Side-chain swaps in a minibinder against a plasmid stabilization protein

The target is the plasmid stabilization protein of Acetobacter orientalis.

Target sequence: MTLRALYTLKFRPKAADAFNKLDKPKREQLAKKLQQRLLNPRVSSAQLRGDLAGLYKIKMKGIRAVYQVKDDEMILLVLVIDKRENDDVYK

Starting binder sequence: MIKEYLDEFSKLGGGNAEVYVYVIMMKSLISSSKFNDKEAKKLSQKMSSENEKVKKEKEKAKSREELIEALLQPLIRILLFFQKLMQ

Predicted complex (target, then binder):
Amino acid sequence: MTLRALYTLKFRPKAADAFNKLDKPKREQLAKKLQQRLLNPRVSSAQLRGDLAGLYKIKMKGIRAVYQVKDDEMILLVLVIDKRENDDVYK
Amino acid sequence: MIKEYLDEFSKLGGGNAEVYVYVIMMKSLISSSKFNDKEAKKLSQKMSSENEKVKKEKEKAKSREELIEALLQPLIRILLFFQKLMQ
């Protein structure tokens, strides 16, 4: 039996800091979305465009996370977590 | 019992983001899965065995990075064990 591939989660330091500063409900929600991506990291609809091609996003209310998939190392690396507070003001 | 092991991993992780996400992942998978008694016993035994490894490696760790790795490896092994158990 071949061992199932599970990507290892890593955060860049600033992304880890931003994650830890999220309030509890948002931290839990993002963690669950990351869980889904660890099982299936290459979501075509989440792929960024242009100069950021090959990177992926996770969007939720007020937050965008960007991650890189490193297949050779089996790593999902969270690069950035942006807070988007103005999303609540203008839709 | 399983919740108690996951709470201990969380406590030892001390707010580490990777540990937090893995603990949340384990909680979510366990809560959404249906285990028969045999499967539940095997998972509990695996978690108990990995927790003993954490206790031993915690005493050997000389840095925060070594402590975090000592927590991450058992969590990953438990997740892989869970995937095999439910397949």
């Amino acid at each position: 039996m071949t061992l199932r591939a599970l990507y290892t989660l890593k955060f860049r330091p600033k992304a880890a800091d931003a994650f830890n500063k999220l309030d509890k409900p948002k931290r839990e929600q993002l963690a669950k979305k990351l869980q889904q991506r660890l099982l299936n990291p290459r979501v075509s609809s989440a792929q960024l465009r242009g100069d950021l091609a090959g990177l992926y996003k996770i969007k939720m209310k007020g937050i965008r996370a960007v991650y890189q998939v490193k297949d050779d190392e089996m790593i999902l690396l969270v690069l950035v977590i942006d807070k988007r507070e103005n999303d609540d003001v203008y839709k | 019992m399983i919740k108690e092991y996951l709470d201990e991993f969380s406590k030892l992780g001390g707010g580490n983001a990777e540990v937090y996400v893995y603990v949340i992942m384990m909680k979510s998978l366990i809560s959404s899965s249906k285990f028969n008694d045999k499967e539940a016993k095997k998972l509990s035994q695996k978690m108990s065995s990995e927790n003993e490894k954490v206790k031993k490696e915690k005493e050997k760790a000389k840095s925060r990075e070594e402590l975090i790795e000592a927590l991450l490896q058992p969590l990953i092994r438990i997740l892989l064990f869970f995937q095999k158990l439910m397949q």

Every structure here is predicted, and every binding outcome is inferred from those models rather than measured.

Trial 1. The first swap to consider is S28→D in the binder: predicted binding holds about level. The serine, on helix 2, only grazes target Q35, and the aspartate only grazes target K32 and Q35. An acid near a lysine might help, but this one probably sits too far out on the rim to matter. The starting sequence remains the working design.

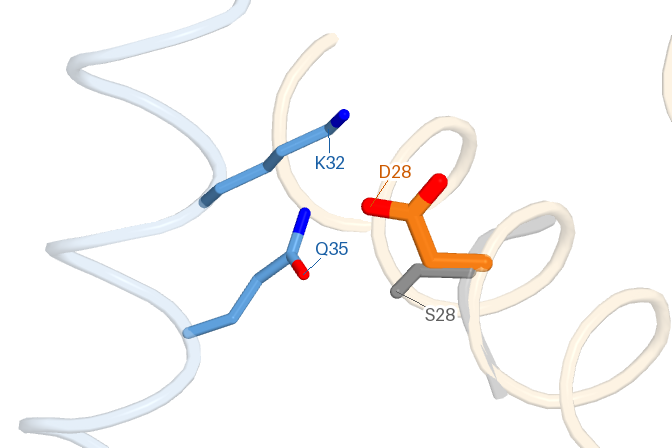
The S28→D swap, with the old side chain in gray, the new one in orange, and target K32 and Q35 in blue. Only one of the repeated predictions is pictured each time, with dashes for its possible hydrogen bonds; a bond that most other predictions lack is treated as absent in the text.

Trial 2. The variant with E18→D and Q87→R, modelled with the target, is seemingly a far weaker binder and is set aside. Binder E18, on helix 2, lies against target L9, K10 and F11 and hydrogen-bonds to the F11 backbone, while binder Q87, at the chain's end, makes no lasting contact. The variant cannot be placed reliably. Aspartate may be too short to reach that backbone, though the paired swaps leave the blame uncertain.

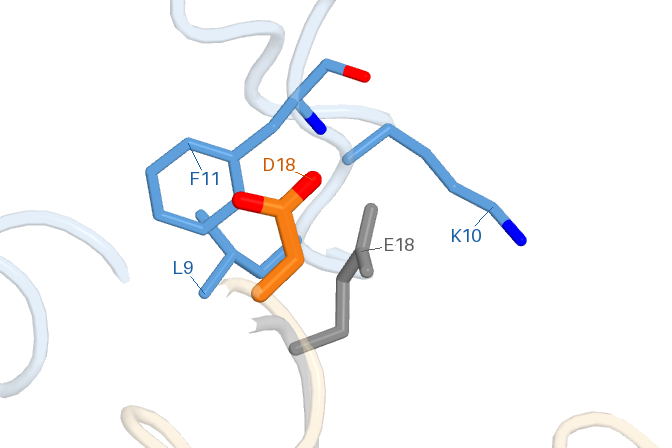
E18→D laid onto the earlier design's pose, beside target L9, K10 and F11.

Trial 3. The Y20→W variant is a keeper, predicted to bind better, and becomes the working design. On helix 2, the tyrosine rests against target F19, R27, E28 and A31, and tryptophan keeps all but A31. Elsewhere, binder E69 gains a salt bridge to target K10, while binder E18 loses touch with target L9 and binder V21 with target L34. The larger ring finds no new partner, so the gain may come from a small shift in how the binder sits.

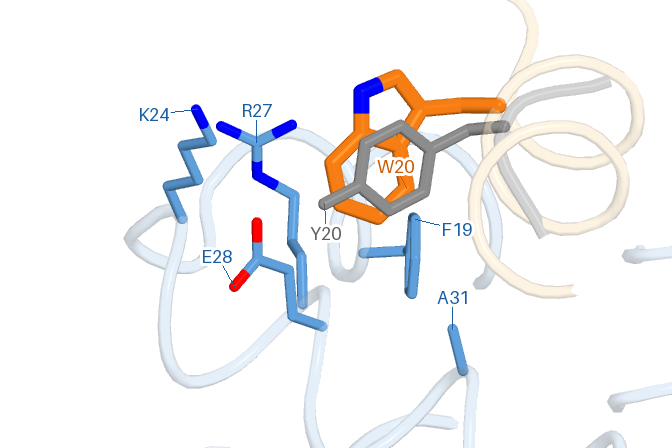
Y20→W among target F19, K24, R27, E28 and A31.

Trial 4. Here the swap is I76→M: predicted binding worsens, and isoleucine stays. From helix 4, the isoleucine just brushes target T8, whereas methionine settles against target L6. That looks like a reasonable hydrophobic contact, so the contacts alone do not explain the loss. Ordering a flexible side chain may cost more than it returns.

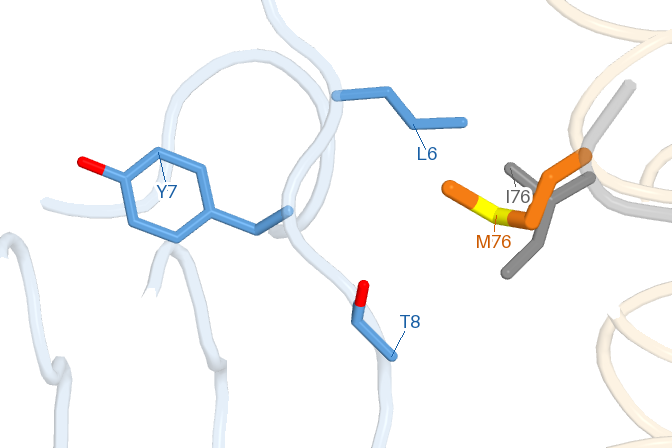
I76→M beside target L6, Y7 and T8.

Trial 5. Modelled in the complex, the E18→V variant appears to be a much weaker binder. The glutamate lies along target K10 and F11 and hydrogen-bonds to the F11 backbone; with valine, no dependable binding arrangement emerges. A short, branched, nonpolar side chain cannot make that bond and is less comfortable in a helix, and either could contribute.

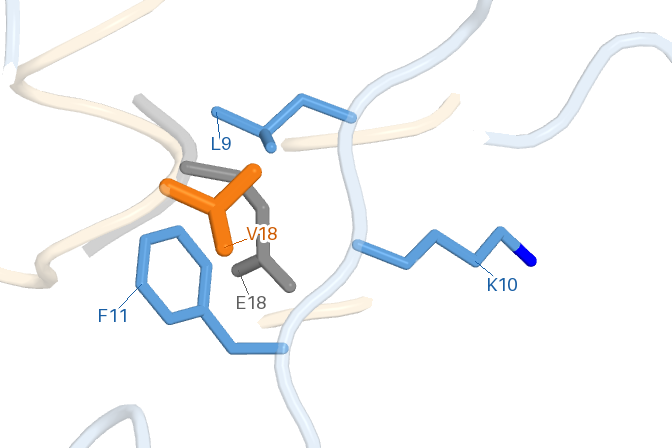
E18→V beside target L9, K10 and F11.

Trial 6. The E18→G variant is one to drop, with far worse predicted binding. Glycine removes both the carboxylate and the aliphatic stem that rests on target K10 and F11, and the binder's position becomes uncertain. Since glycine has no bulk to clash, the likely trouble is the missing glutamate contacts, perhaps compounded by a looser helix.

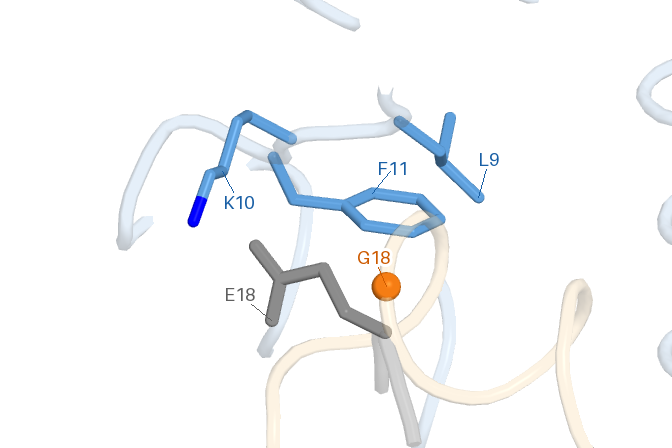
E18→G superimposed on the earlier design's pose, with target L9, K10 and F11.

Trial 7. Next come A17→L and Y22→F together: predicted binding worsens sharply, and neither is kept. On helix 2, A17 nestles against target F11, A16 and F19, while binder Y22 touches target L9 and hydrogen-bonds to its backbone. The variant has no convincing placement. Leucine may overfill the alanine's niche, and phenylalanine lacks the hydroxyl for the backbone bond, but this trial cannot separate those effects.

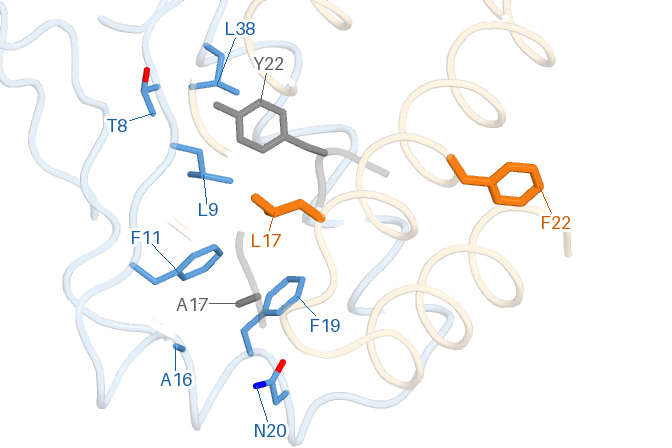
A17→L and Y22→F laid onto the earlier design's pose, with target T8, L9, F11, A16, F19, N20 and L38.

Trial 8. The A17→V variant, modelled with the target, looks far weaker as a binder, so alanine stays. Where the alanine methyl fits against target F11, A16 and F19, valine leaves the model without a reliable complex. Hydrophobicity is apparently not enough here, and the niche may be too tight for a side chain that branches so near the backbone.

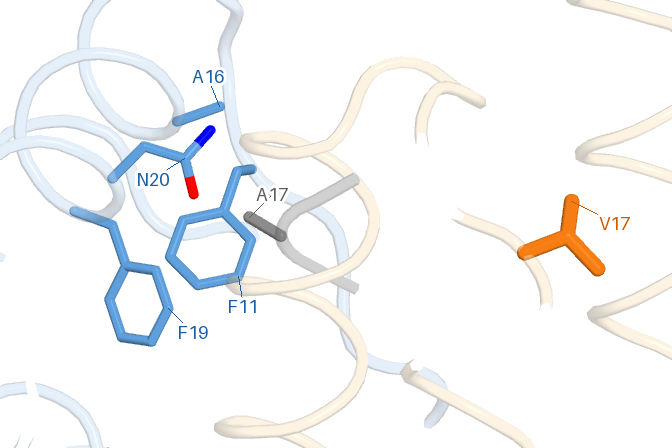
A17→V superimposed on the earlier design's pose, with target F11, A16, F19 and N20.

Trial 9. The variant with W20→F and I76→H is one to keep: it is predicted to bind better and becomes the working design. Phenylalanine retains the tryptophan's contacts with target F19, R27 and E28. Where isoleucine only skims target T8, histidine lies against L6 and T8 and hydrogen-bonds to the L6 backbone. Binder E18 and V21 regain target L9 and L34 respectively, while binder Y22 stops packing against target L9. The new backbone bond is an attractive explanation, but neither swap is tested alone.

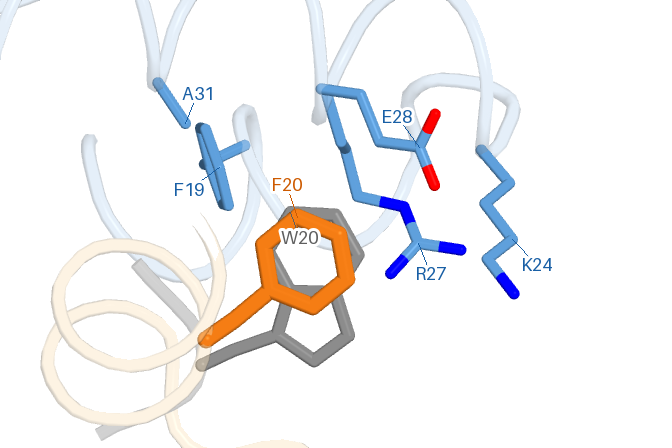
W20→F among target F19, K24, R27, E28 and A31.

Trial 10. Now the swap is A17→P: predicted binding improves, and proline joins the working design. It meets the same target residues as alanine, F11, A16 and F19. Binder Y22 again rests on target L9, binder H76 adds a hydrogen bond to the target Y7 backbone, and binder L79 leaves target L6. Proline is well tolerated near the start of a helix, and its compact ring may fill the niche while steadying helix 2.

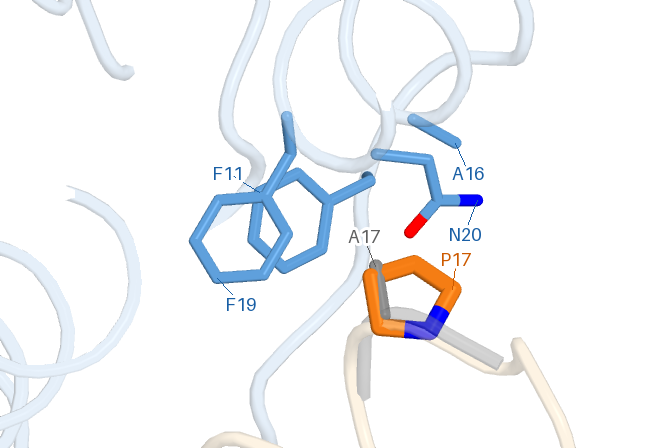
A17→P beside target F11, A16, F19 and N20.

Trial 11. In the modelled complex, the K42→E variant seems a far weaker binder and is discarded. Neither side chain at this helix 3 position makes steady contact with the target. Yet binder H76 loses its bond to target Y7 and its packing against T8, and binder Q83 loses a contact with target L39. The charge reversal may disturb how helix 4 is presented, though no direct contact accounts for it.

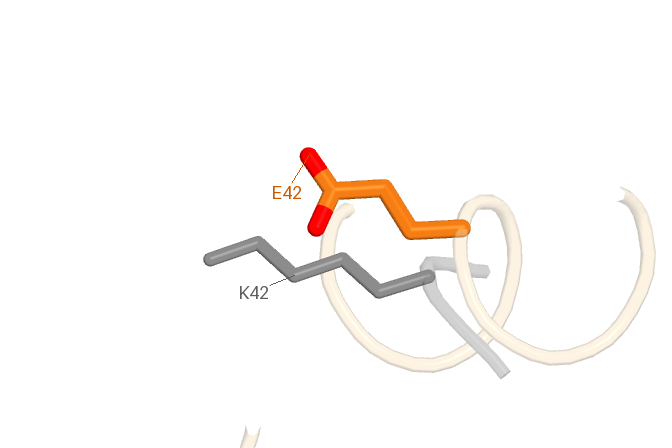
K42→E, with no target residue near enough to draw.

Trial 12. The L43→V variant is dropped; it is computed to bind far worse. This helix 3 position also stays off the target before and after. Binder H76 loses its bond to target Y7 and binder Q83 leaves target L39, although binder L79 regains target L6. Valine is shorter and a poorer helix former, so an indirect effect through the binder's fold is plausible.

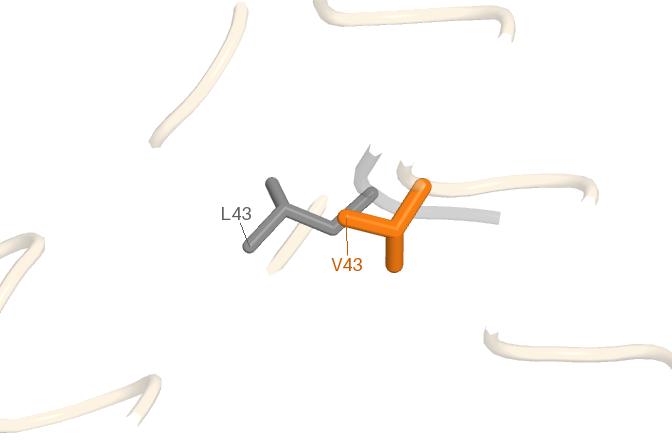
L43→V, with no target residue close enough to show.

Trial 13. The swap in question is P74→G: predicted binding worsens, and proline stays. Neither residue engages the target from this spot on helix 4. Nearby, binder H76 loses target Y7 and T8, while binder M25 slides from target L38 to L39 and binder L79 picks up target L6. Glycine may loosen the stretch of helix that positions the histidine.

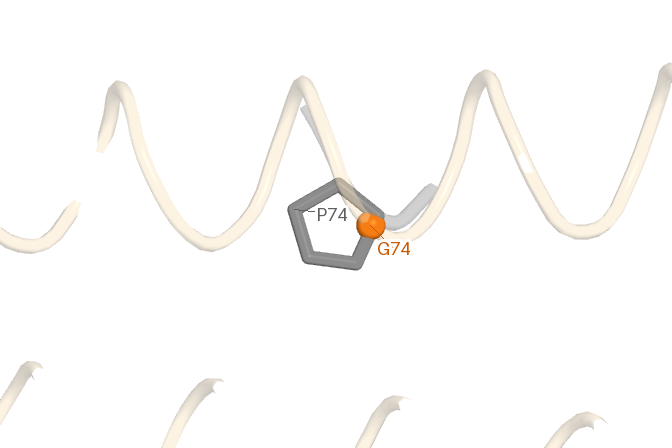
P74→G, with no target residue within drawing range.

Trial 14. The P17→M variant, modelled against the target, is seemingly a much poorer binder and is not kept. Proline sits against target F11, A16 and F19, but methionine yields no trustworthy placement. Although methionine often suits aromatic neighbours, it is probably too long for this recess, consistent with the crowding suspected for valine.

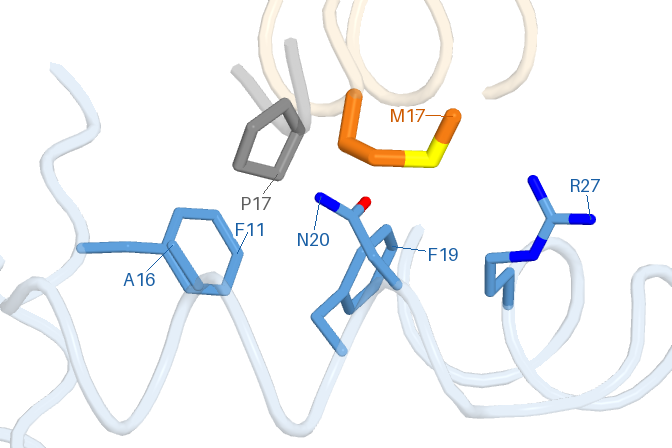
P17→M laid onto the earlier design's pose, with target F11, A16, F19, N20 and R27.

Trial 15. The E18→Y variant is a discard, predicted to bind far worse. Like glutamate, tyrosine contacts target L9, K10 and F11 and hydrogen-bonds to the F11 backbone. Its neighbours shift, however: binder V21 loses target F11 and L34, and binder Y22 loses its bond to the target L9 backbone. New contacts from binder F20, I24 and M25 to target K24, K32 and Q35, respectively, apparently do not compensate. The bulky ring may keep its own bond at the price of displacing helix 2.

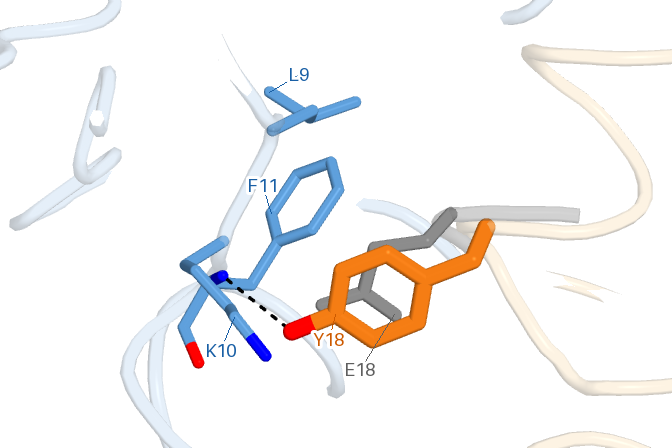
E18→Y beside target L9, K10 and F11.

Trial 16. This time the swap is P17→D: predicted binding falls steeply, and proline is retained. Its snug fit against target F11, A16 and F19 gives way to an ill-defined complex. Aspartate is small and generally at home near a helix start, so the likelier problem is burying a charge against a nonpolar patch.

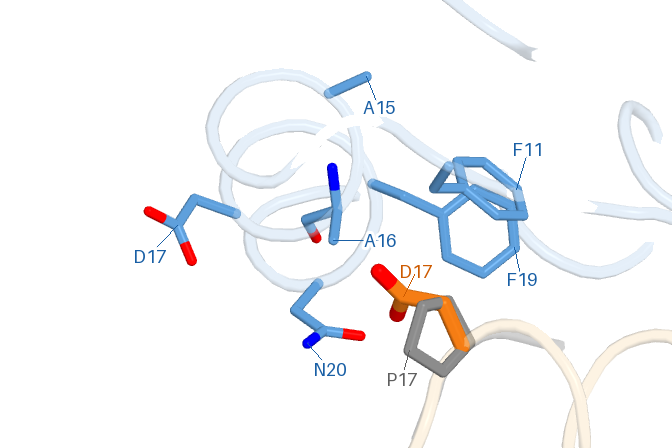
P17→D superimposed on the earlier design's pose, with target F11, A15, A16, D17, F19 and N20.

Trial 17. The Q73→N variant brings no real gain or loss in predicted binding, and the working design is unchanged. Neither amide, on helix 4, holds a contact with the target. Binder L79 returns to target L6 without evident benefit, which suggests that this contact counts for little.

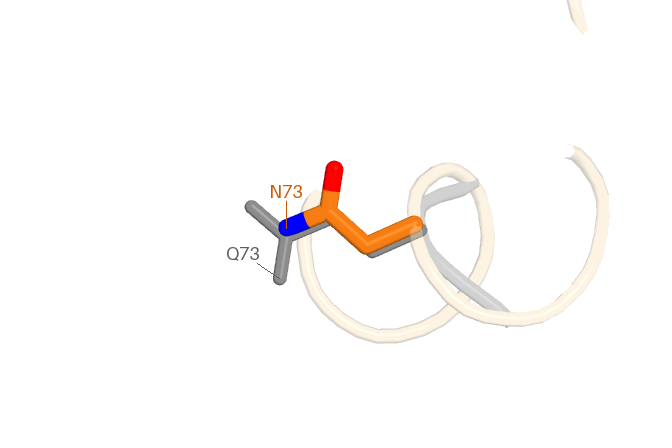
Q73→N, with no target residue near enough to appear.

The best design is the one from trial 10. It differs from the start by A17→P, Y20→F and I76→H, and is predicted to bind far better, with a confidently modelled interface.

Final binder sequence: MIKEYLDEFSKLGGGNPEVFVYVIMMKSLISSSKFNDKEAKKLSQKMSSENEKVKKEKEKAKSREELIEALLQPLHRILLFFQKLMQ

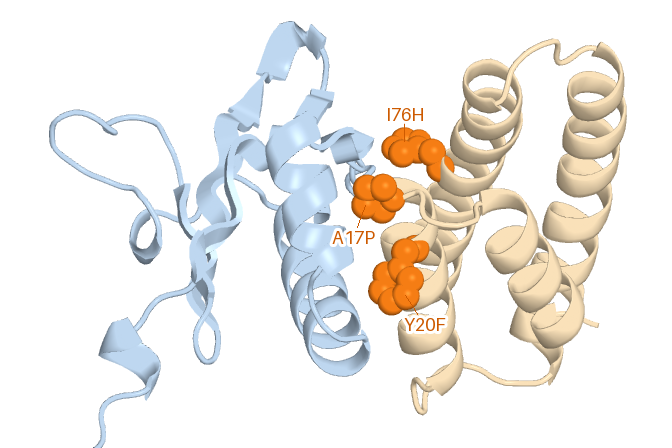
The whole final complex, with the target in pale blue, the binder in pale orange, and side chains that differ from the start as orange spheres.

For this target, the predictions favor a helix that combines close hydrophobic packing with hydrogen bonds to exposed backbone. On binder helix 2, position 17 wants a compact, nonpolar residue against target F11, A16 and F19: proline does best and alanine serves, while valine, methionine and aspartate fare badly. Binder position 18 favors glutamate, which reaches the target F11 backbone without a ring's bulk. At binder position 20, only aromatics are tried against target F19, R27 and E28; tryptophan beats tyrosine, and phenylalanine succeeds in company with H76. Binder V21, I24 and M25 extend the nonpolar face over target A31, L34 and L38, while binder G15 and Y22 hydrogen-bond to target N20 and the L9 backbone respectively, though none of these is tested alone.

On helix 4, the best model uses H76 to bond to the backbone of target L6 and Y7, whereas methionine there offers only packing and does worse than isoleucine. Binder L80, Q83 and K84 add contacts with target L6, L39 and L3. The predictions also favor leaving binder K42, L43 and P74 alone: they make no steady target contact, yet the swap tried at each lowers predicted binding, perhaps by unsettling the scaffold behind the interface.